Biochemist: The target is a DUF3368 domain-containing protein from Thermoprotei, or possibly one domain of it.

Its sequence is: MNRRCIVVNSSVVIALARVNLLDVIIRLYKEVIIPSAVYDEVVIRGQGRPGSEELEMLVQQGKARLLSPGDKRLVEALHDPLGLGEAEAIALALEHGCIVALDDRIARSKARSMGLKVIGTLGLLREAYDTNIIDKDRLIQSLEQLRQHGFRISERVLRELIGKLG

The starting minibinder is: DEDFDIDSLGPGDLERLLRMLRYFRRMRRRYLRQGDEDRAEYYRSLIDRARDFYHRNMGEDDDDFEDFWLADV

The predicted pose of the binder on its target:
């Protein structure tokens, strides 16, 4: 059974919420951890924006755990050049032995250099498709919506390859 | 199952490689659900070999493509 845990950064929450698939995370992972900095950015300071209500509800229902990292020195060391949410996500993933969900190239590279397994919004959508949470048409629609919000994907290669997945 | 033999891949076989990755992930999940840790580990090792083949023979520095197709779960 899927026994893995995942720590999720703000950009992943917001992106999945924009395509109405934030719940995919709790369907794919037994434990979902939200860093305090991520909750503050998305729910507290981001009220009324994509992901705010959805994330708040997941935490209130006990479907995602709201945690602060114990290693404050590590967070401070990571916070330049990373955002605070990214720094906390990496620190928590190290503390709990979890996968970390990150989209920023610099953050992803740093996490991998520290031995973490990394997945982003696009990888999570692929997992949702592979596990039949969403179908091919929904995957394509979601990928197109994300491109409109700034994800760089080779349009020709991705669309052609998805068409051939059957 | 021979259609999913990593040793048969050439540098131009990106589509086959991606189909292999999807298949290996599906099989690993199946055996994990069945509690067959040995077979799940066999497919995990095939996933690693396929990702290594991509990086040695086909890789472009395209982080979004790699996240979608290659992310290690």
């Amino acid at each position: 059974m899927n026994r893995r845990c995942i720590v999720v950064n703000s950009s992943v929450v917001i992106a999945l919420a924009r395509v109405n698939l934030l719940d995919v995370i709790i369907r794919l992972y037994k434990e979902v951890i939200i860093p305090s900095a991520v909750y503050d950015e998305v729910v507290i300071r981001g009220q009324g924006r994509p992901g705010s209500e959805e994330l708040e509800m997941l935490v209130q229902q006990g479907k995602a755990r709201l945690l602060s990292p114990g290693d404050k020195r590590l967070v401070e060391a990571l916070h330049d050049p990373l955002g605070l949410g990214e720094a906390e996500a990496i620190a928590l993933a190290l503390e709990h032995g979890c996968i970390v969900a990150l989209d920023d190239r610099i953050a992803r590279s740093k996490a991998r250099s520290m031995g973490l397994k990394v997945i982003g919004t696009l990888g999570l959508l692929r997992e949702a498709y592979d596990t039949n949470i969403i179908d091919k048409d929904r995957l394509i629609q979601s990928l197109e919506q994300l491109r409109q919000h700034g994800f760089r994907i080779s349009e020709r290669v991705l669309r052609e390859l998805i068409g051939k997945l059957g | 199952d021979e259609d999913f033999d990593i040793d048969s891949l050439g540098p131009g076989d990106l589509e086959r490689l991606l189909r292999m990755l999807r298949y290996f992930r599906r099989m690993r999940r199946r055996y994990l659900r069945q509690g067959d840790e040995d077979r799940a580990e066999y497919y995990r090792s095939l996933i690693d070999r396929a990702r290594d083949f991509y990086h040695r023979n086909m890789g472009e520095d395209d982080d979004d493509f790699e996240d979608f197709w290659l992310a290690d779960v």

Where does the binder sit?

Structural biologist: Against a hydrophobic patch that includes the target's Leu122, Val157 and Leu161, bordered by charged residues such as Arg108, Arg126, Asp130 and Arg152. The binder's first and third helices and its tail make most of the contacts. Every structure and effect we discuss is predicted by a structural model, so it is plausible but unmeasured. The binder ends at residue 73, so higher numbers belong to the target; lower ones are the binder's unless we say otherwise.

Biochemist: Arg25, in the first helix, lies against the target's Arg126, a like charge. What does R25Y do to predicted affinity?

Structural biologist: It reduces it. Tyrosine still touches Arg126, but the binder shifts, and its Arg22 trades a salt bridge with Asp130 for one with Glu160. The rearrangement may cost more than relieving the repulsion gains. The starting sequence remains the working design.

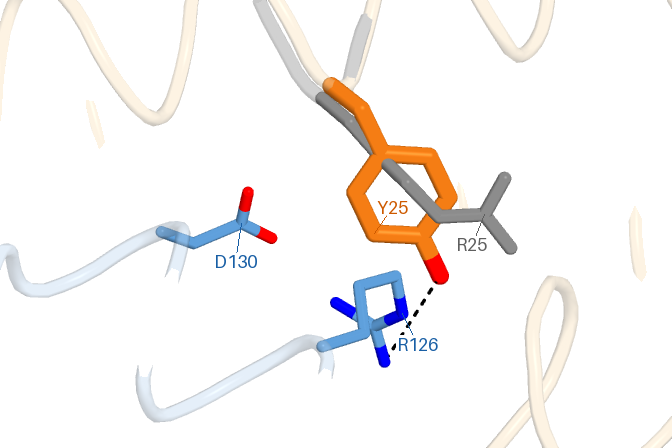
R25Y near target Arg126 and Asp130, with the old binder laid onto the new pose, the old side chain gray, the new orange and target residues blue. These views use one predicted model apiece and draw its polar contacts as dashes; the text goes by what most predictions agree on, which may be fewer bonds.

Biochemist: Arg22 bonds to Tyr129, Asp130 and the Leu165 backbone, Arg25 touches Arg126, and the third helix's Phe68 nestles among Leu122, Leu139, Leu143 and Leu158. Which way does computed affinity move with R22V, R25Q and F68Y?

Structural biologist: Downward, so none is kept. Val22 loses the polar bonds, Gln25 stays against Arg126, and Tyr68 leaves several leucines for Val157 and Leu161. A hydroxyl may suit that oily pocket poorly, but these edits can't be separated.

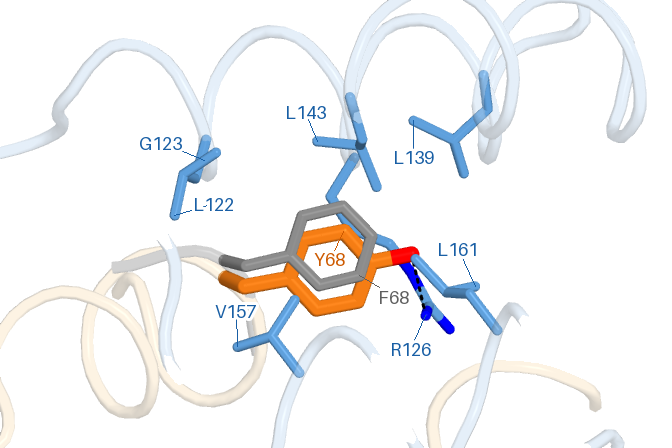
F68Y among target Leu122, Arg126, Leu139, Leu143, Val157 and Leu161.

Biochemist: Glu15, in the first helix, pairs with Lys164 but sits near the acidic Glu160. Is E15Y neutral for predicted binding?

Structural biologist: Yes, about neutral, and it isn't kept. Tyrosine rests on Lys164 and hydrogen-bonds to its backbone, perhaps an even trade for the salt bridge.

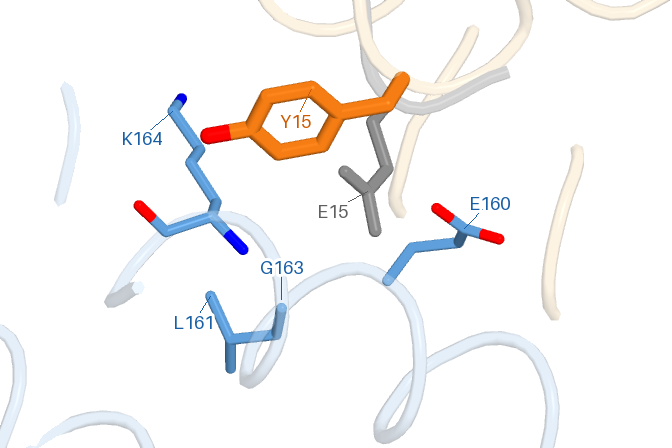
E15Y beside target Glu160 and Lys164.

Biochemist: Back to Arg25, against Arg126. Is R25Q alone expected to let the binder engage more strongly?

Structural biologist: No, about as strongly in the model, so arginine stays. Glutamine only grazes Arg126, and the lost packing may offset the relief from repulsion. That suggests the earlier combined loss involves position 22 or 68.

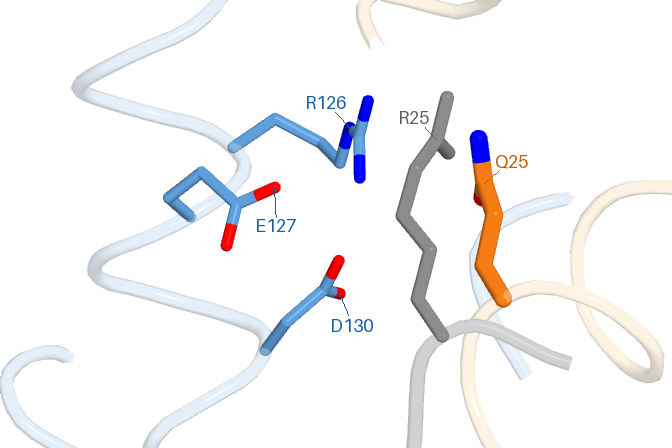
R25Q near target Arg126, Glu127 and Asp130.

Biochemist: In the tail, Asp72 forms a salt bridge with Lys117. What does D72P do to affinity?

Structural biologist: It is predicted to raise it, and D72P enters the working design. Proline lies against Lys117 and Val118, and its ring may steady the tail. The binder also shifts, bringing Arg25 to Asp130, Arg28 to Glu127 and Arg29 to the Tyr129 backbone, so the benefit need not be local.

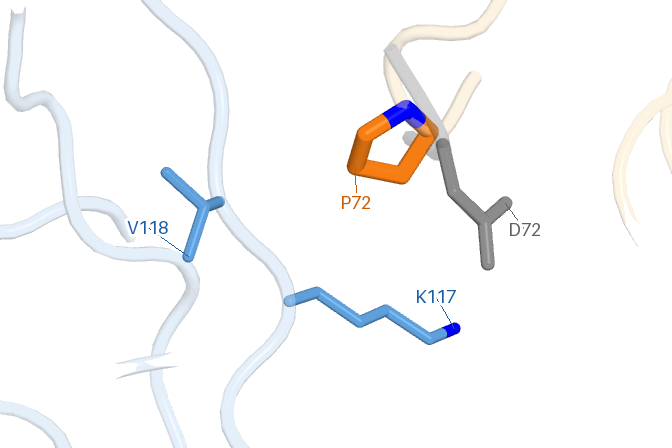
D72P beside target Lys117 and Val118.

Biochemist: In this pose Asp61, in the loop before the third helix, has no lasting partner. Where does computed affinity go with D61E?

Structural biologist: Upward, and the edit is carried forward. Glu61 forms a salt bridge with Arg156, probably helped by the reach of its extra methylene.

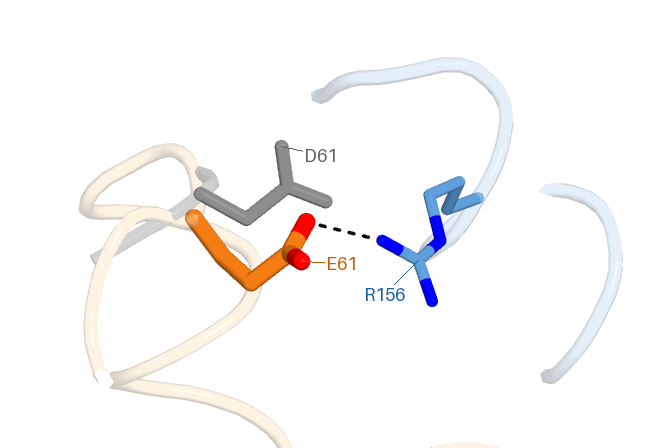
D61E beside target Arg156.

Biochemist: Glu66, in the third helix, just brushes Arg112. Is E66P a neutral change?

Structural biologist: No, it's detrimental to predicted binding and is dropped. Proline finds no steady partner, and the salt bridges from Glu61 to Arg156 and Asp63 to Arg108 disappear. Lacking an amide hydrogen, proline likely distorts this helix.

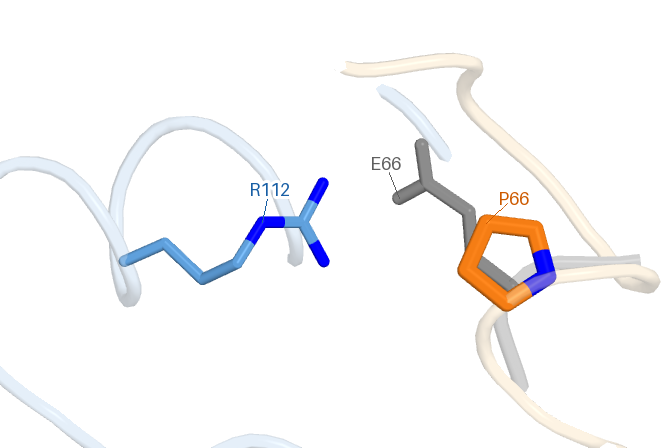
E66P near target Arg112.

Biochemist: Glu15 now makes only glancing contact with Arg156. Will E15A strengthen binding?

Structural biologist: No, modelled binding is about as strong, and Glu15 stays. Alanine makes no lasting contact, so this side chain seems to contribute little.

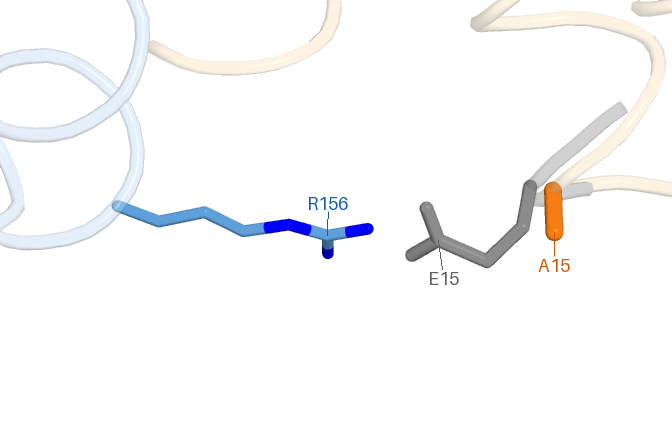
E15A near target Arg156.

Biochemist: Asp48, in the second helix, has no regular contact with the target. What does reversing its charge with D48K do?

Structural biologist: It leaves predicted affinity about where it is and isn't adopted. Lysine finds no partner either, presumably because the position lies outside the main interface.

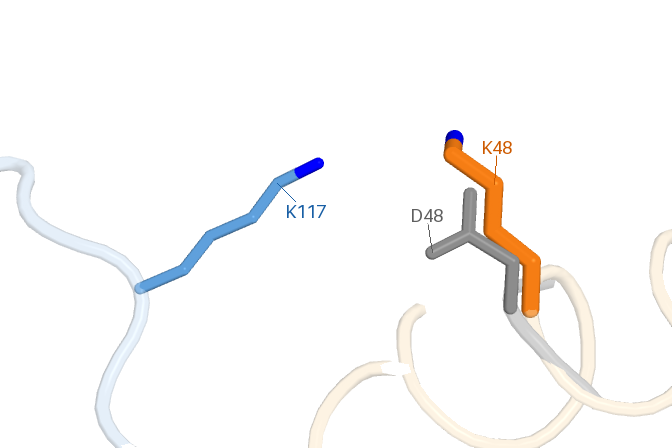
D48K with target Lys117.

Biochemist: Arg25 pairs with Asp130, Glu61 pairs with Arg156, and Phe68 now touches Arg126, Val157 and Glu160. Which way does affinity move with R25K, E61Y and F68W?

Structural biologist: The prediction stays put, as does the working design. Lys25 keeps the Asp130 bridge, Tyr61 loses Arg156, and Trp68 adds contacts with Leu122, Leu139, Leu161 and Leu165. Gains and losses may cancel.

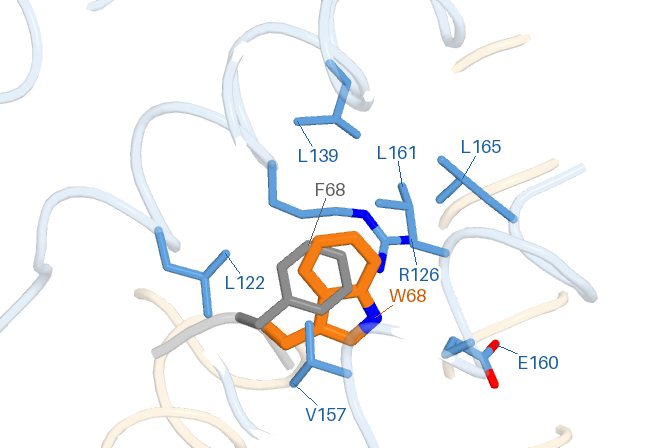
F68W among target Leu122, Arg126, Leu139, Val157, Leu161 and Leu165.

Biochemist: The loop's Asp62 skims Ser154, Phe68 has those same partners, and neighboring Trp69 leans on Glu160. Are D62E, F68M and W69F together neutral?

Structural biologist: No, they're beneficial to computed binding, and all join the working design. Glu62 pairs with Arg152. Met68 fits among Leu122, Arg126, Leu143, Val157 and Leu161, while Phe69 covers Val157, Glu160 and Leu161. A flexible chain beside a smaller ring may seat the helix better, though no single edit can take the credit.

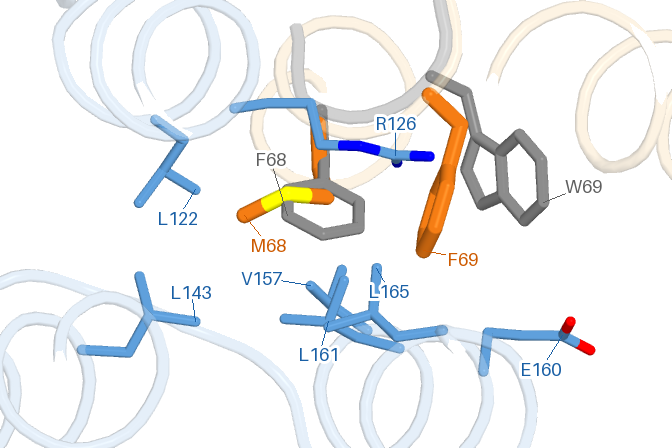
F68M and W69F among target Leu122, Arg126, Leu143, Val157, Glu160 and Leu161.

Biochemist: Glu66 now pairs with Arg112, and the tail's Ala71 touches Ile119. Asp67 pairs with Arg108 and hydrogen-bonds to the backbone from Gly120 through Gly123. Will E66F, D67Y and A71Y give a stronger hold?

Structural biologist: No, a far weaker one is predicted, and they are discarded. The model can't place the binder reliably, so there are no new contacts to read. Tyrosine is unlikely to replace a small carboxylate cradled by backbone, which makes D67Y a suspect, but it isn't isolated.

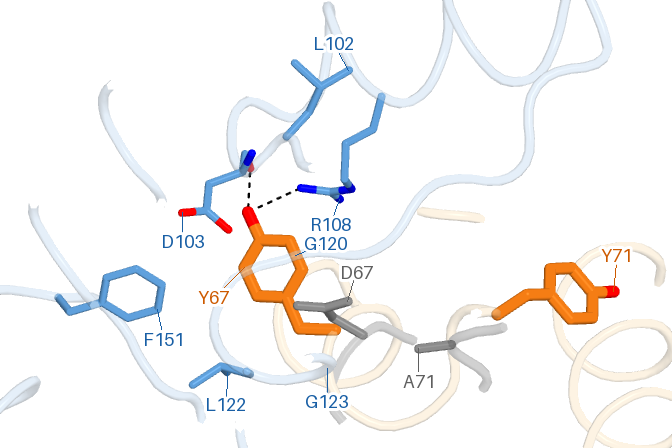
D67Y and A71Y with target Asp103, Arg108, Gly120, Leu122 and Gly123.

Biochemist: Leu14, in the first helix, grazes Arg156. In the third, Asp63 touches Arg105 and pairs with Arg108, and Met68 reaches Leu143. What do L14F, D63H and M68V do to affinity?

Structural biologist: They reduce it sharply in the prediction and aren't kept. Phe14 still only grazes Arg156, His63 touches Arg108 without the salt bridge, and Val68 falls short of Leu143. Lost charge and shallower packing could both contribute.

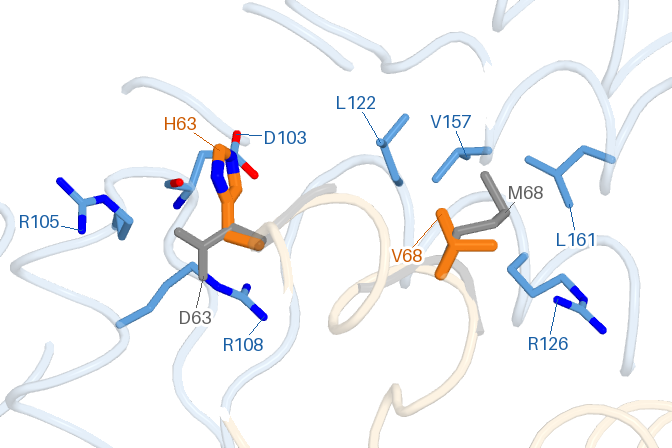
M68V and D63H with target Asp103, Arg108, Leu122, Val157 and Leu161.

Biochemist: In the first helix, Arg28 pairs with Glu127, and Arg29 hydrogen-bonds to Asn132 and the Tyr129 backbone. The second helix's His55 hardly meets Arg112. Where do R28H, R29L and H55K take computed affinity?

Structural biologist: Far downward, so the working design stands. His28 and Lys55 have no steady partners, and Leu29 rests on the target's Met1 and Thr131. Losing the arginines' polar bonds is a plausible cause.

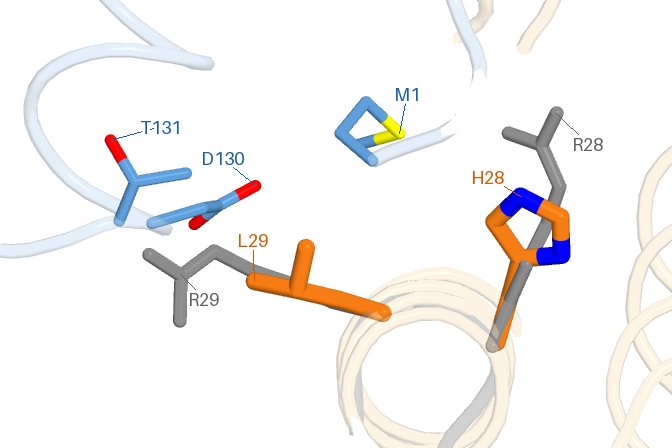
R29L and R28H near target Met1, Asp130 and Thr131, with the old binder laid onto the new pose.

Biochemist: Asp64, in the third helix, pairs with Arg152, hydrogen-bonds to Ser154 and touches Val157. Is D64V neutral?

Structural biologist: No, it's very detrimental to predicted binding and is rejected. Valine touches Leu122 but can't make those polar bonds, and Glu62 loses Arg152 too. The aspartate appears to anchor a small network.

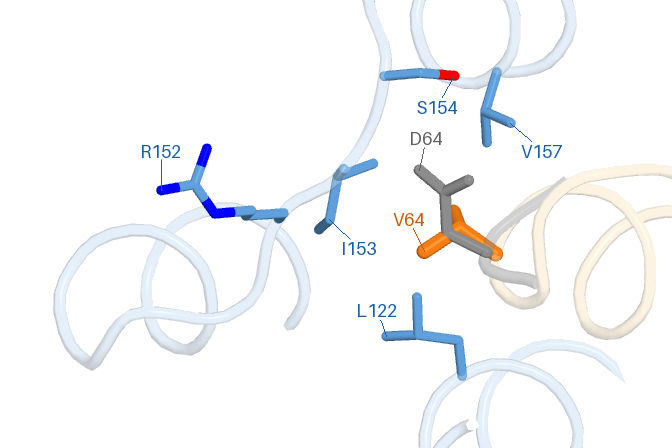
D64V near target Leu122, Arg152, Ser154 and Val157.

Biochemist: Return to Arg29, lying along Tyr129, Asp130 and Asn132. Will R29I alone let the binder engage more strongly?

Structural biologist: No, far less strongly in the model, so arginine stays. Isoleucine keeps only a contact with Asp130. This single edit suggests that arginine's reach and hydrogen bonding matter here.

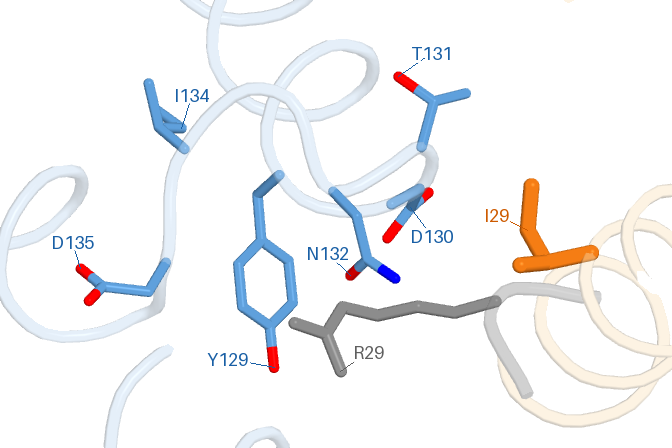
R29I beside target Tyr129, Asp130, Thr131 and Asn132.

Biochemist: Arg22 pairs with Glu160, Glu61 with Arg156, and Pro72 lies across Lys117, Val118 and Ile119. What do R22Y, E61D and P72I do?

Structural biologist: They lower predicted affinity and are set aside. Tyr22 hydrogen-bonds to Glu160, and Asp61 still reaches Arg156, so that bridge doesn't strictly need glutamate. Ile72 leaves proline's site and just brushes the target's Arg4, while Glu62 and Asp64 lose their bridges to Arg152. The tail may be responsible, but this design can't establish that.

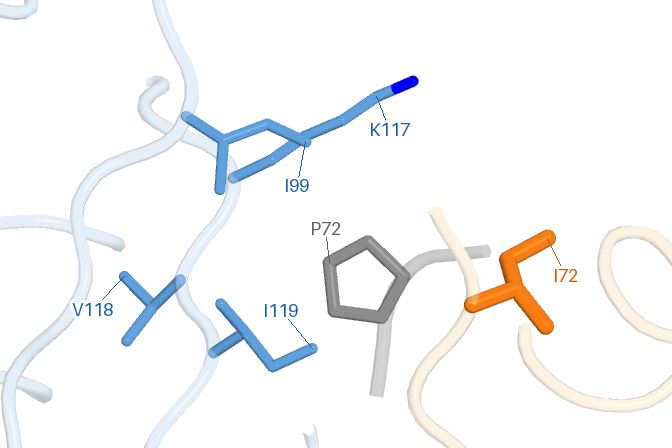
P72I near target Ile99, Lys117, Val118 and Ile119.

Biochemist: With Pro72 on that same target loop, which way does P72V alone move affinity?

Structural biologist: Steeply downward, by prediction, and proline stays. Valine moves to Ile99, and the Arg152 bridges vanish again. Proline's constrained shape seems to supply something that hydrophobicity alone doesn't.

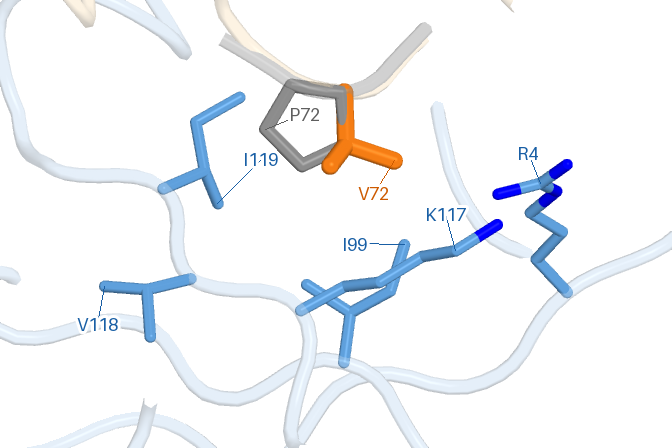
P72V near target Arg4, Ile99, Lys117, Val118 and Ile119.

Biochemist: Besides pairing with Glu160, Arg22 lies against the like-charged Lys164. Is R22W neutral?

Structural biologist: Yes, roughly neutral for computed binding, and it isn't adopted. Tryptophan hydrogen-bonds to Glu160 and spreads over Arg126, Leu161, Lys164 and Leu165, which may repay the lost salt bridge.

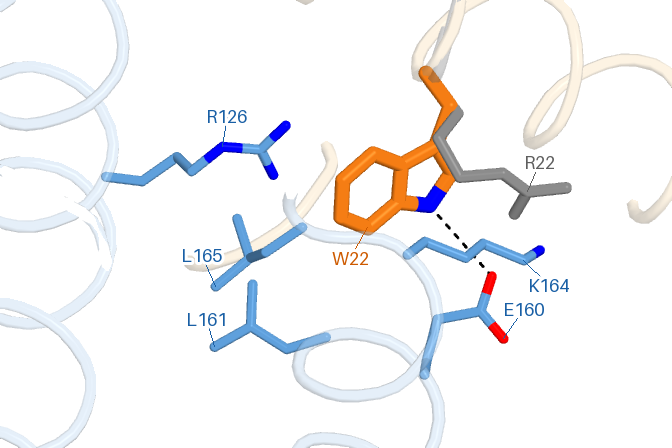
R22W among target Arg126, Glu160, Leu161, Lys164 and Leu165.

Biochemist: Which design comes out best overall?

Structural biologist: The one carrying D61E, D62E, F68M, W69F and D72P. It is predicted to bind far better than the start, with a confidently modelled interface.

Its sequence is: DEDFDIDSLGPGDLERLLRMLRYFRRMRRRYLRQGDEDRAEYYRSLIDRARDFYHRNMGEEEDDFEDMFLAPV

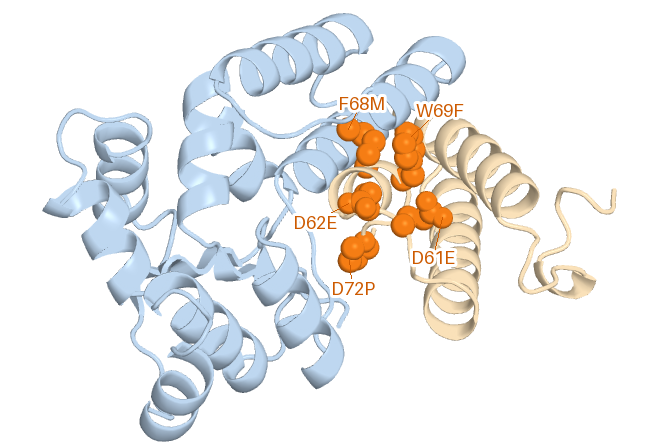
The whole final complex, with the target pale blue, the binder pale orange and side chains that differ from the start as orange spheres.

Biochemist: So what does this target want from a binder?

Structural biologist: The predictions favor an acidic loop and third helix facing the target's arginines. Single edits support Glu61 toward Arg156 and Asp64 at Arg152 and Ser154. Contacts and combined edits point to Glu62, Asp63 and the backbone-bound Asp67, and to hydrophobic Met68 and Phe69 on the patch around Leu122, Val157 and Leu161. Elsewhere, they favor a long hydrogen-bonding Arg29 at Tyr129 and Asn132, and a rigid Pro72 against Lys117 through Ile119.

Binder positions 15 and 48 look tolerant, while 22 accepts tryptophan and 25 accepts glutamine but not tyrosine. The predictions argue against proline within the third helix, branched replacements for the tail's proline, and trading polar anchors for hydrophobic side chains.